Biochemist: A tryptophan on a helix of this Francisella toxin lies against a phenylalanine of our antibody Fv.

The target is: MMIFRWNLEKNLKLINERGISFDAIQEAIESNGLIKVVKQARDEYKHQIIMLVVIDDYVWEVPSIVLQENPKIIYFVTAYKSRKATKLWRNEK

The starting design is: VH: EVQLVQSGAEVKKPGESLKISCKGSGYTFTDYRIGWVRQMPGKGLEWMGDIYPDSSKTTYSEKFKVQVTISADKSISTAYLQWSSLKASDTAMYYCARTTFNLYYSVQDYLKYWGQGTLVTVSS VL: DIVMTQTPLSLSVTPGQPASISCRSSQSVSLLGLLDLLHWYLQKPGQSPQLLIYKANRRASGVPDRFSGSGSGTDFTLKISRVEAEDVGVYYCSQSYSFPRTFGQGTKVEIK

Predicted structure:
């Protein structure tokens, strides 16, 4: 069982400013939209993972933290469109 | 059209050096990792290691770490597999293969495109 | 290293009949419980391996829909709904979850 969490205020900000919600990201992950997970390379973010999620033919990068293992709780930090990942993803399909 | 074209078959004697190549075309060479896979005669597939051409960072399977050198020349979109001293046990087919796209250093990708293979025969 | 075990190692099939190949990993290859990093390759006689299925159940571009993958965690299956002559070759499962990536020993599929 996996639980997704996020800050409510951050979610509202993403909706208003970027046209994306963490709810939509969760739904995409649960619907086979997760295409890649990588570790953050920068030292200041080394405890984060980055999930690459396809929504409406665009790739979103979703920095996240695994808060707990049993049950697994994943906390979404933020989300942003990735022009480079989107271009690469479209060239792959 | 994505293509990986490998150098031709080699017949060598034990102790000789060898460098085989894999030239990528039809894509941005530096955006993808290139790996090398060995197939000994009548045997299955073994992953040897890979390189991310943008940084030249390499990763080796422990089995192959001291036996081969993986390198790339991004100016000509080419990856290399090199031995300083071949052994008869190096007789095999060697494939290069490209992953899916790579935005961060990661070994979590499948091998989407494969070269045609380079047969290396080392006989005493 | 994660050991990938395939069964059967050899399979002889009448054309038009189904085929099923099992792949078992020595430990889970599921990232976050969400992403099964298990892939299937076909090596036709005299050819390079080619990607058939990635991430357990996703068909690579150009792969006919008679090929399907299923399973999760440690147990995976490749199915061919109706085997055709061009499906002859050796099928390999492979994991990319843990370094080093590893392959199963292969399943040779033949037409009888």

What surrounds that pair?

Structural biologist: Every structure and outcome here is a computed prediction, not a measurement. Numbering sequentially along each chain, heavy-chain Phe101 meets target Ile35, Lys36, Leu52, Leu88 and Trp89. Heavy-chain Arg98 and Asp109 form salt bridges with target Glu92 and Lys36, respectively, while light-chain leucines cover target Leu34 and Val37.

Biochemist: What does heavy-chain p.Tyr110Pro do?

Structural biologist: Predicted affinity increases, and this mutant becomes the template for further mutations. Neither residue steadily contacts the target, so proline may act by shaping CDR-H3. Heavy-chain Tyr113 gains a hydrogen bond to target Glu92, and light-chain Asn57 one to target Asn32, although heavy-chain Asp31 leaves target Leu88.

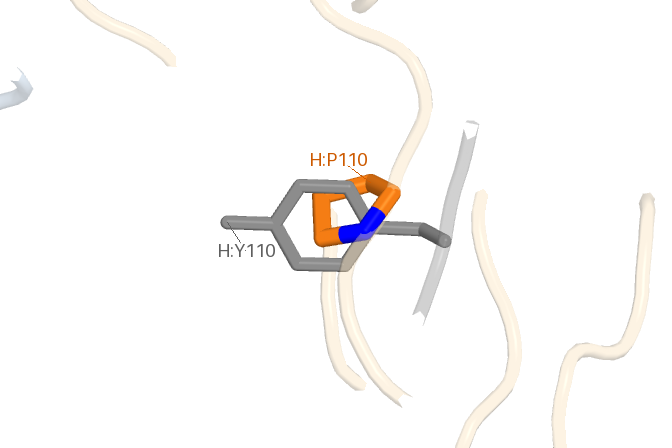
Heavy-chain p.Tyr110Pro, old side chain gray and new orange, with no target residue (blue in other close-ups) near enough to draw. The close-ups each come from a single predicted structure, whose polar contacts are dashed; the discussion ignores those that don't recur across predictions.

Biochemist: And heavy-chain p.Thr100Ser/p.Leu103Val/p.Gln108Pro?

Structural biologist: It is predicted to bind far worse. In the template, Thr100 grazes target Glu92, Leu103 rests on the target helix, and Gln108 hydrogen-bonds to the backbone of target Val37. Proline cannot donate that bond, but the mutant has no reliable placement to reveal the cause.

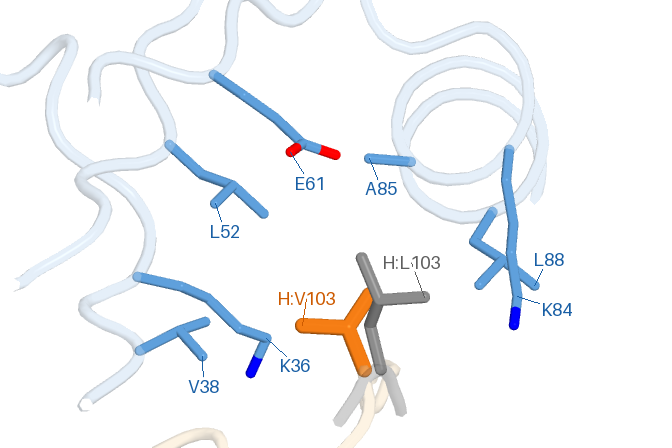
Heavy-chain p.Leu103Val with target Lys84, Ala85 and Leu88.

Biochemist: What about heavy-chain p.Tyr32Lys with light-chain p.Leu35Asn?

Structural biologist: That mutant is much less likely to bind, by the model, and its position is uncertain. The template's tyrosine hydrogen-bonds to target Glu92, and its leucine lies against target Leu34 and Lys36. Losing either interaction could matter.

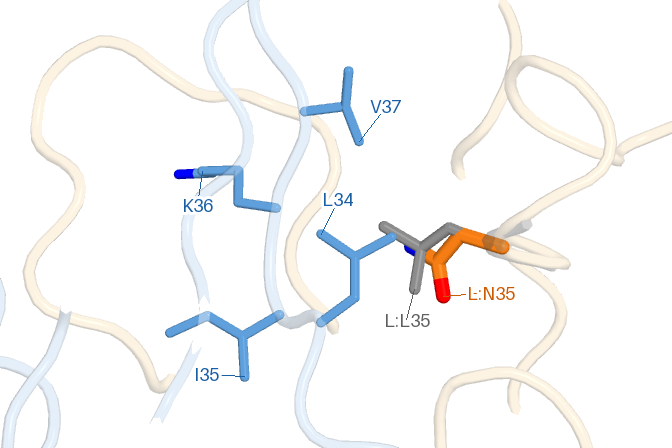
Light-chain p.Leu35Asn, overlaid on the template's pose, with target Leu34 and Lys36.

Biochemist: Suppose heavy-chain p.Leu103Val comes alone?

Structural biologist: Predicted affinity is about the same, so the template stays. Leucine touches target Lys84, Ala85 and Leu88; valine keeps Ala85, reaches Leu52 and makes a backbone hydrogen bond to Lys36. A smaller hydrophobic residue seems acceptable, which points to the other two mutations, or the combination, in the earlier triple mutant.

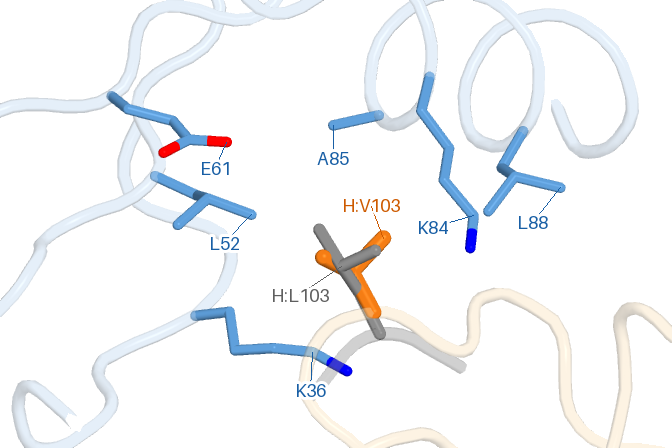
Heavy-chain p.Leu103Val with target Lys36, Leu52 and Ala85.

Biochemist: How does heavy-chain p.Phe101Tyr with light-chain p.Arg58Asn fare?

Structural biologist: It underperforms in silico. Tyrosine retains only target Leu88 from phenylalanine's pocket and loses the backbone bond to Lys36; perhaps its hydroxyl suits that greasy space poorly. Asparagine also loses arginine's hydrogen bonds to the backbone of target Asn32 and Leu34, so either mutation may be responsible.

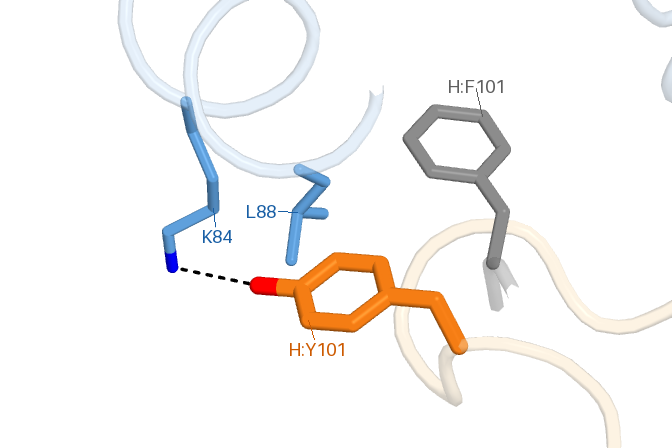
Heavy-chain p.Phe101Tyr, with the template overlaid on the new pose, beside target Lys84 and Leu88.

Biochemist: And heavy-chain p.Thr100Ala/p.Gln108Asn?

Structural biologist: Predicted affinity decreases. Alanine brushes target Glu92 as threonine does, but asparagine loses the bond to target Val37, plausibly because it is shorter than glutamine. Heavy-chain Phe101 also leaves target Ile35, and heavy-chain Tyr113 loses its Glu92 bond.

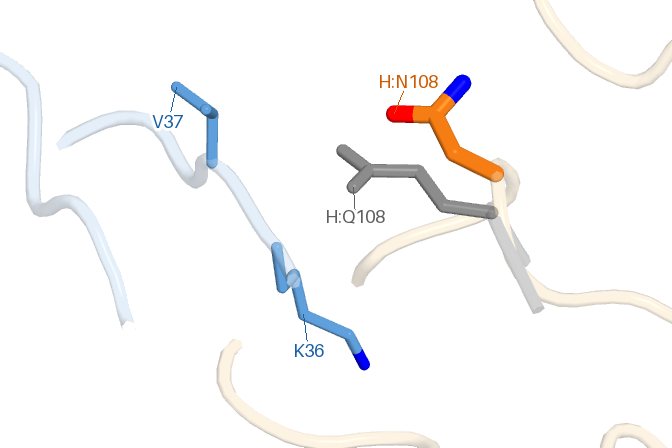
Heavy-chain p.Gln108Asn with target Lys36 and Val37.

Biochemist: What happens with heavy-chain p.Leu103Gln and light-chain p.Asn57Tyr?

Structural biologist: They are predicted to impair binding severely, leaving no dependable complex. Glutamine puts a polar amide where leucine meets the target helix, while bulky tyrosine replaces a hydrogen-bond partner of target Asn32. Their effects cannot be separated.

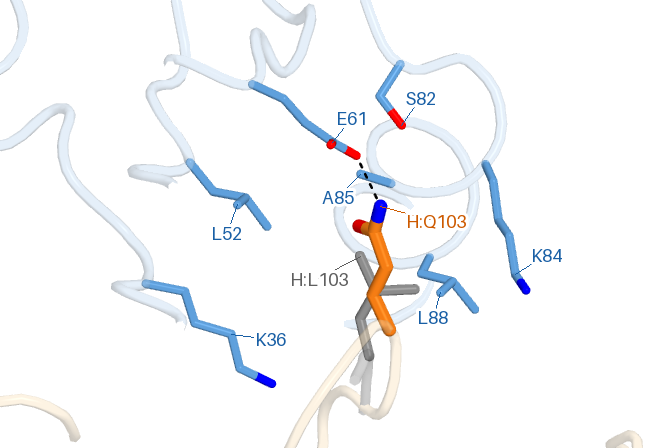
Heavy-chain p.Leu103Gln with target Lys84, Ala85 and Leu88.

Biochemist: How about heavy-chain p.Asn102Ser/p.Ser106Tyr?

Structural biologist: This mutant is predicted to bind worse. Tyrosine turns a glancing contact into packing on target Val38 and Lys39, with a hydrogen bond to the latter's backbone. However, position 102 loses its faint touch on target Lys36 and Leu88, and heavy-chain Tyr113 loses its bond to target Glu92. Those losses may outweigh the gain.

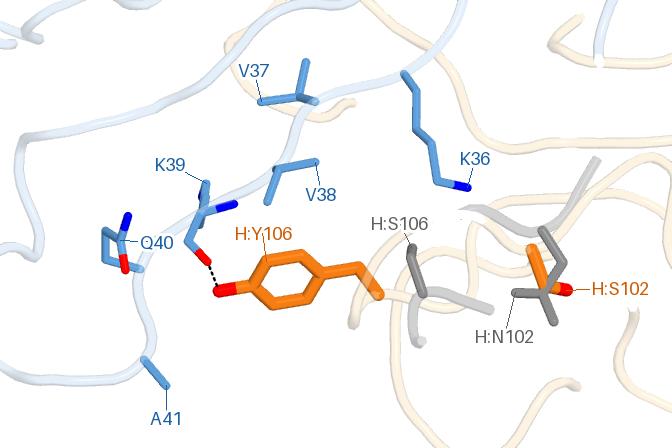
Heavy-chain p.Asn102Ser/p.Ser106Tyr with target Lys36, Val38 and Lys39.

Biochemist: And heavy-chain p.Thr100Lys/p.Leu103Trp?

Structural biologist: Predicted affinity decreases sharply. Tryptophan may be too large for leucine's place against the target helix, and lysine adds length and charge near target Glu92. Without a trustworthy structure, both explanations are tentative.

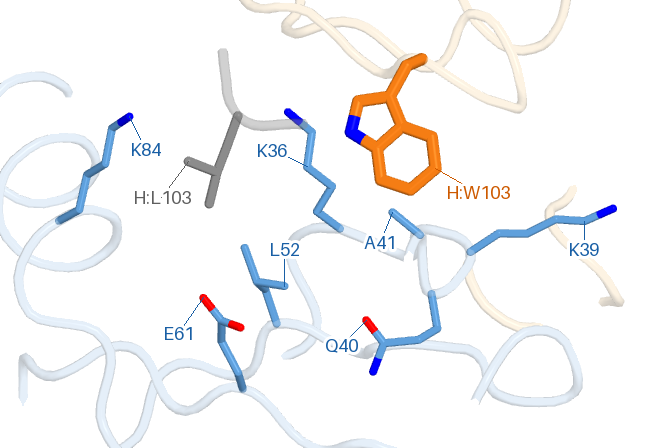
Heavy-chain p.Leu103Trp, overlaid on the template's pose, with target Lys36, Leu52, Glu61 and Lys84.

Biochemist: What of heavy-chain p.Thr100Ala/p.Asn102Asp/p.Gln108Asn?

Structural biologist: By the model, it is less likely to bind. Alanine still skims target Glu92, and aspartate finds no steady partner. As with the related double mutant, the bonds from heavy-chain positions 108 and 113 to target Val37 and Glu92 disappear.

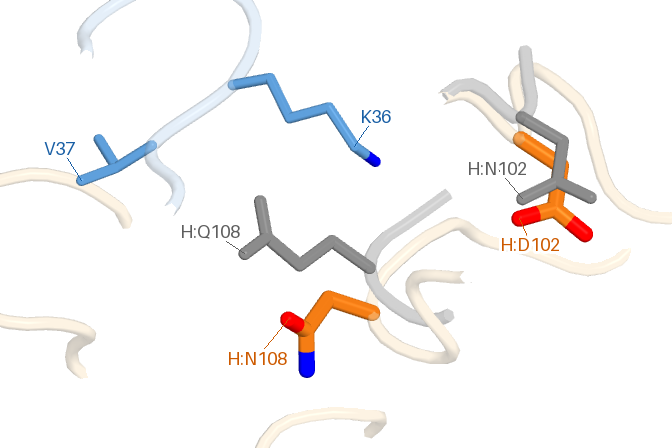
Heavy-chain p.Asn102Asp/p.Gln108Asn with target Lys36 and Val37.

Biochemist: What does light-chain p.Leu35Ile do?

Structural biologist: It underperforms badly in silico, with no convincing placement. Isoleucine is similarly hydrophobic but branches nearer the backbone, so the fit against target Leu34 and Lys36 probably depends on leucine's shape. That could also help explain the earlier mutant carrying asparagine here.

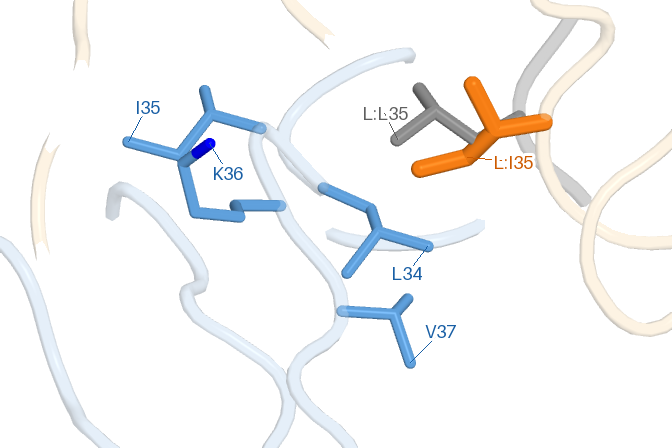
Light-chain p.Leu35Ile with target Leu34 and Lys36.

Biochemist: And heavy-chain p.Tyr113Arg?

Structural biologist: Predicted binding is essentially unchanged, and the template stands. Tyrosine packs against and hydrogen-bonds to target Glu92, whereas arginine only grazes it despite the complementary charge. Heavy-chain Tyr104 gains packing on target Glu61. Losing the Tyr113 bond therefore seems insufficient to explain the earlier declines.

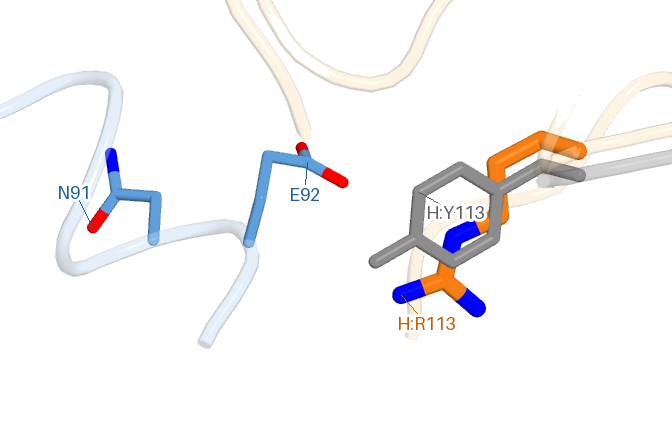
Heavy-chain p.Tyr113Arg with target Asn91 and Glu92.

Biochemist: How about heavy-chain p.Phe101Leu/p.Tyr104Leu with light-chain p.Arg58Lys?

Structural biologist: It is predicted to bind much worse, and no clear arrangement emerges. The leucines remove the ring in the pocket beside target Trp89 and the hydroxyl bonded to target Glu61. Lysine keeps arginine's charge but may not reproduce its bonds to the target backbone. No mutation can be singled out.

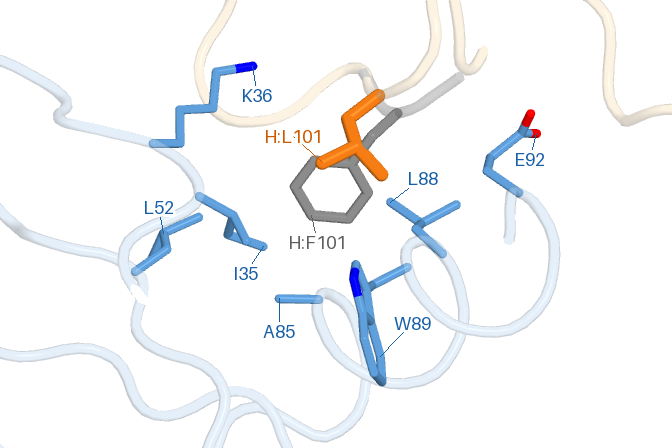
Heavy-chain p.Phe101Leu with target Ile35, Leu52, Leu88 and Trp89.

Biochemist: And heavy-chain p.Val107Asp/p.Lys112Leu with light-chain p.Leu32Tyr?

Structural biologist: This mutant outperforms the template in silico and replaces it. Tyrosine keeps leucine's contact with target Val37, adds Ile49 and makes a backbone hydrogen bond to Lys72. Light-chain Leu34 also gains target Val37 and Met51. Heavy-chain position 107 still lacks steady contact and 112 still brushes target Glu92, so broader light-chain packing is a plausible, unisolated cause.

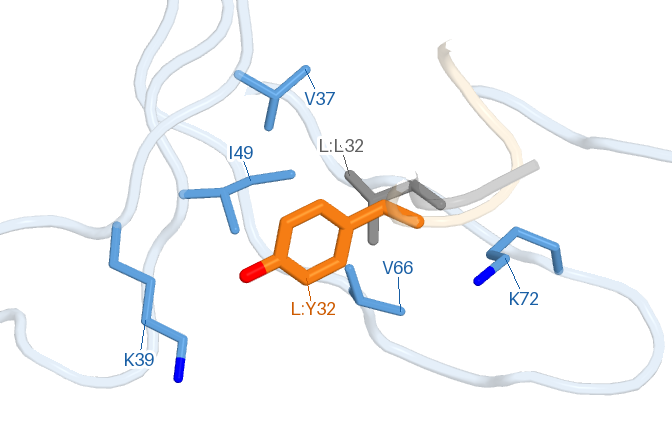
Light-chain p.Leu32Tyr with target Val37, Ile49, Val66 and Lys72.

Biochemist: What about light-chain p.Lys55Ser/p.Asn57Val?

Structural biologist: The pair is predicted to improve binding and is kept. These positions give up hydrogen bonds to target Ile35 and Asn32. Bonds from heavy-chain Gln108 to target Val37 and light-chain Arg58 to target Leu34 also go. Meanwhile, heavy-chain Phe101 trades target Ala85 for packing and a backbone bond with Glu92, and heavy-chain Tyr104 reaches target Ile50. The interface may settle differently, but the contacts do not clearly explain the gain.

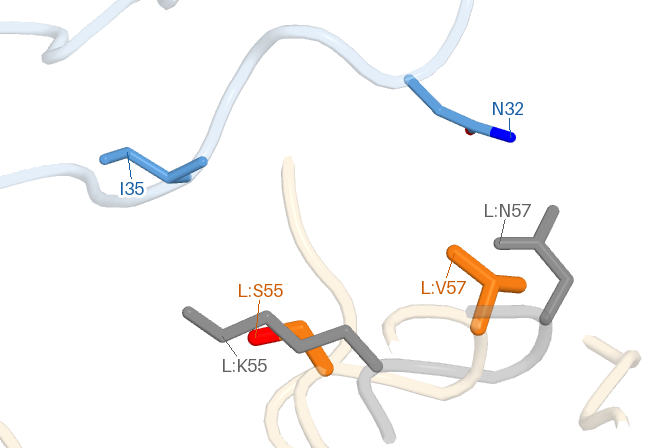
Light-chain p.Lys55Ser/p.Asn57Val with target Asn32 and Ile35.

Biochemist: Which design is best overall?

Structural biologist: The one combining heavy-chain p.Val107Asp/p.Tyr110Pro/p.Lys112Leu with light-chain p.Leu32Tyr/p.Lys55Ser/p.Asn57Val. It is predicted to bind far better than the start, with a confidently modelled interface.

Its sequence is: VH: EVQLVQSGAEVKKPGESLKISCKGSGYTFTDYRIGWVRQMPGKGLEWMGDIYPDSSKTTYSEKFKVQVTISADKSISTAYLQWSSLKASDTAMYYCARTTFNLYYSDQDPLLYWGQGTLVTVSS VL: DIVMTQTPLSLSVTPGQPASISCRSSQSVSLYGLLDLLHWYLQKPGQSPQLLIYSAVRRASGVPDRFSGSGSGTDFTLKISRVEAEDVGVYYCSQSYSFPRTFGQGTKVEIK

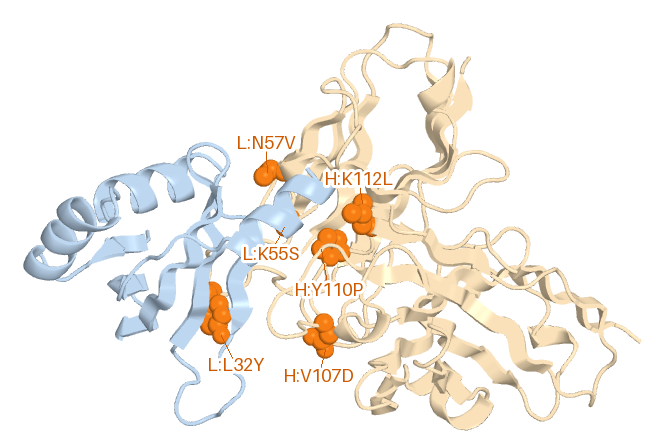
The final complex, target pale blue and binder pale orange, with side chains that differ from the start as orange spheres.

Biochemist: So what does this target want from a binder?

Structural biologist: In the heavy chain, the predictions favor Phe101 in the hydrophobic pocket beside target Trp89, leucine or valine at 103, and Tyr104 bonded to target Glu61. Heavy-chain Arg98 and Asp109 supply charges complementary to target Glu92 and Lys36, and proline is favored at heavy-chain 110 despite making no steady contact.

In the light chain, they favor Leu31, Tyr32, Leu34 and especially Leu35 over the hydrophobic patch around target Val37, with Arg58 bonding to the target backbone. Hydrogen bonds from light-chain positions 55 and 57 appear dispensable.

They argue against isoleucine at light-chain 35. Less certainly, since those mutations come in combinations, they also disfavor replacing heavy-chain Phe101 or Gln108, or putting a polar or very bulky side chain at heavy-chain 103.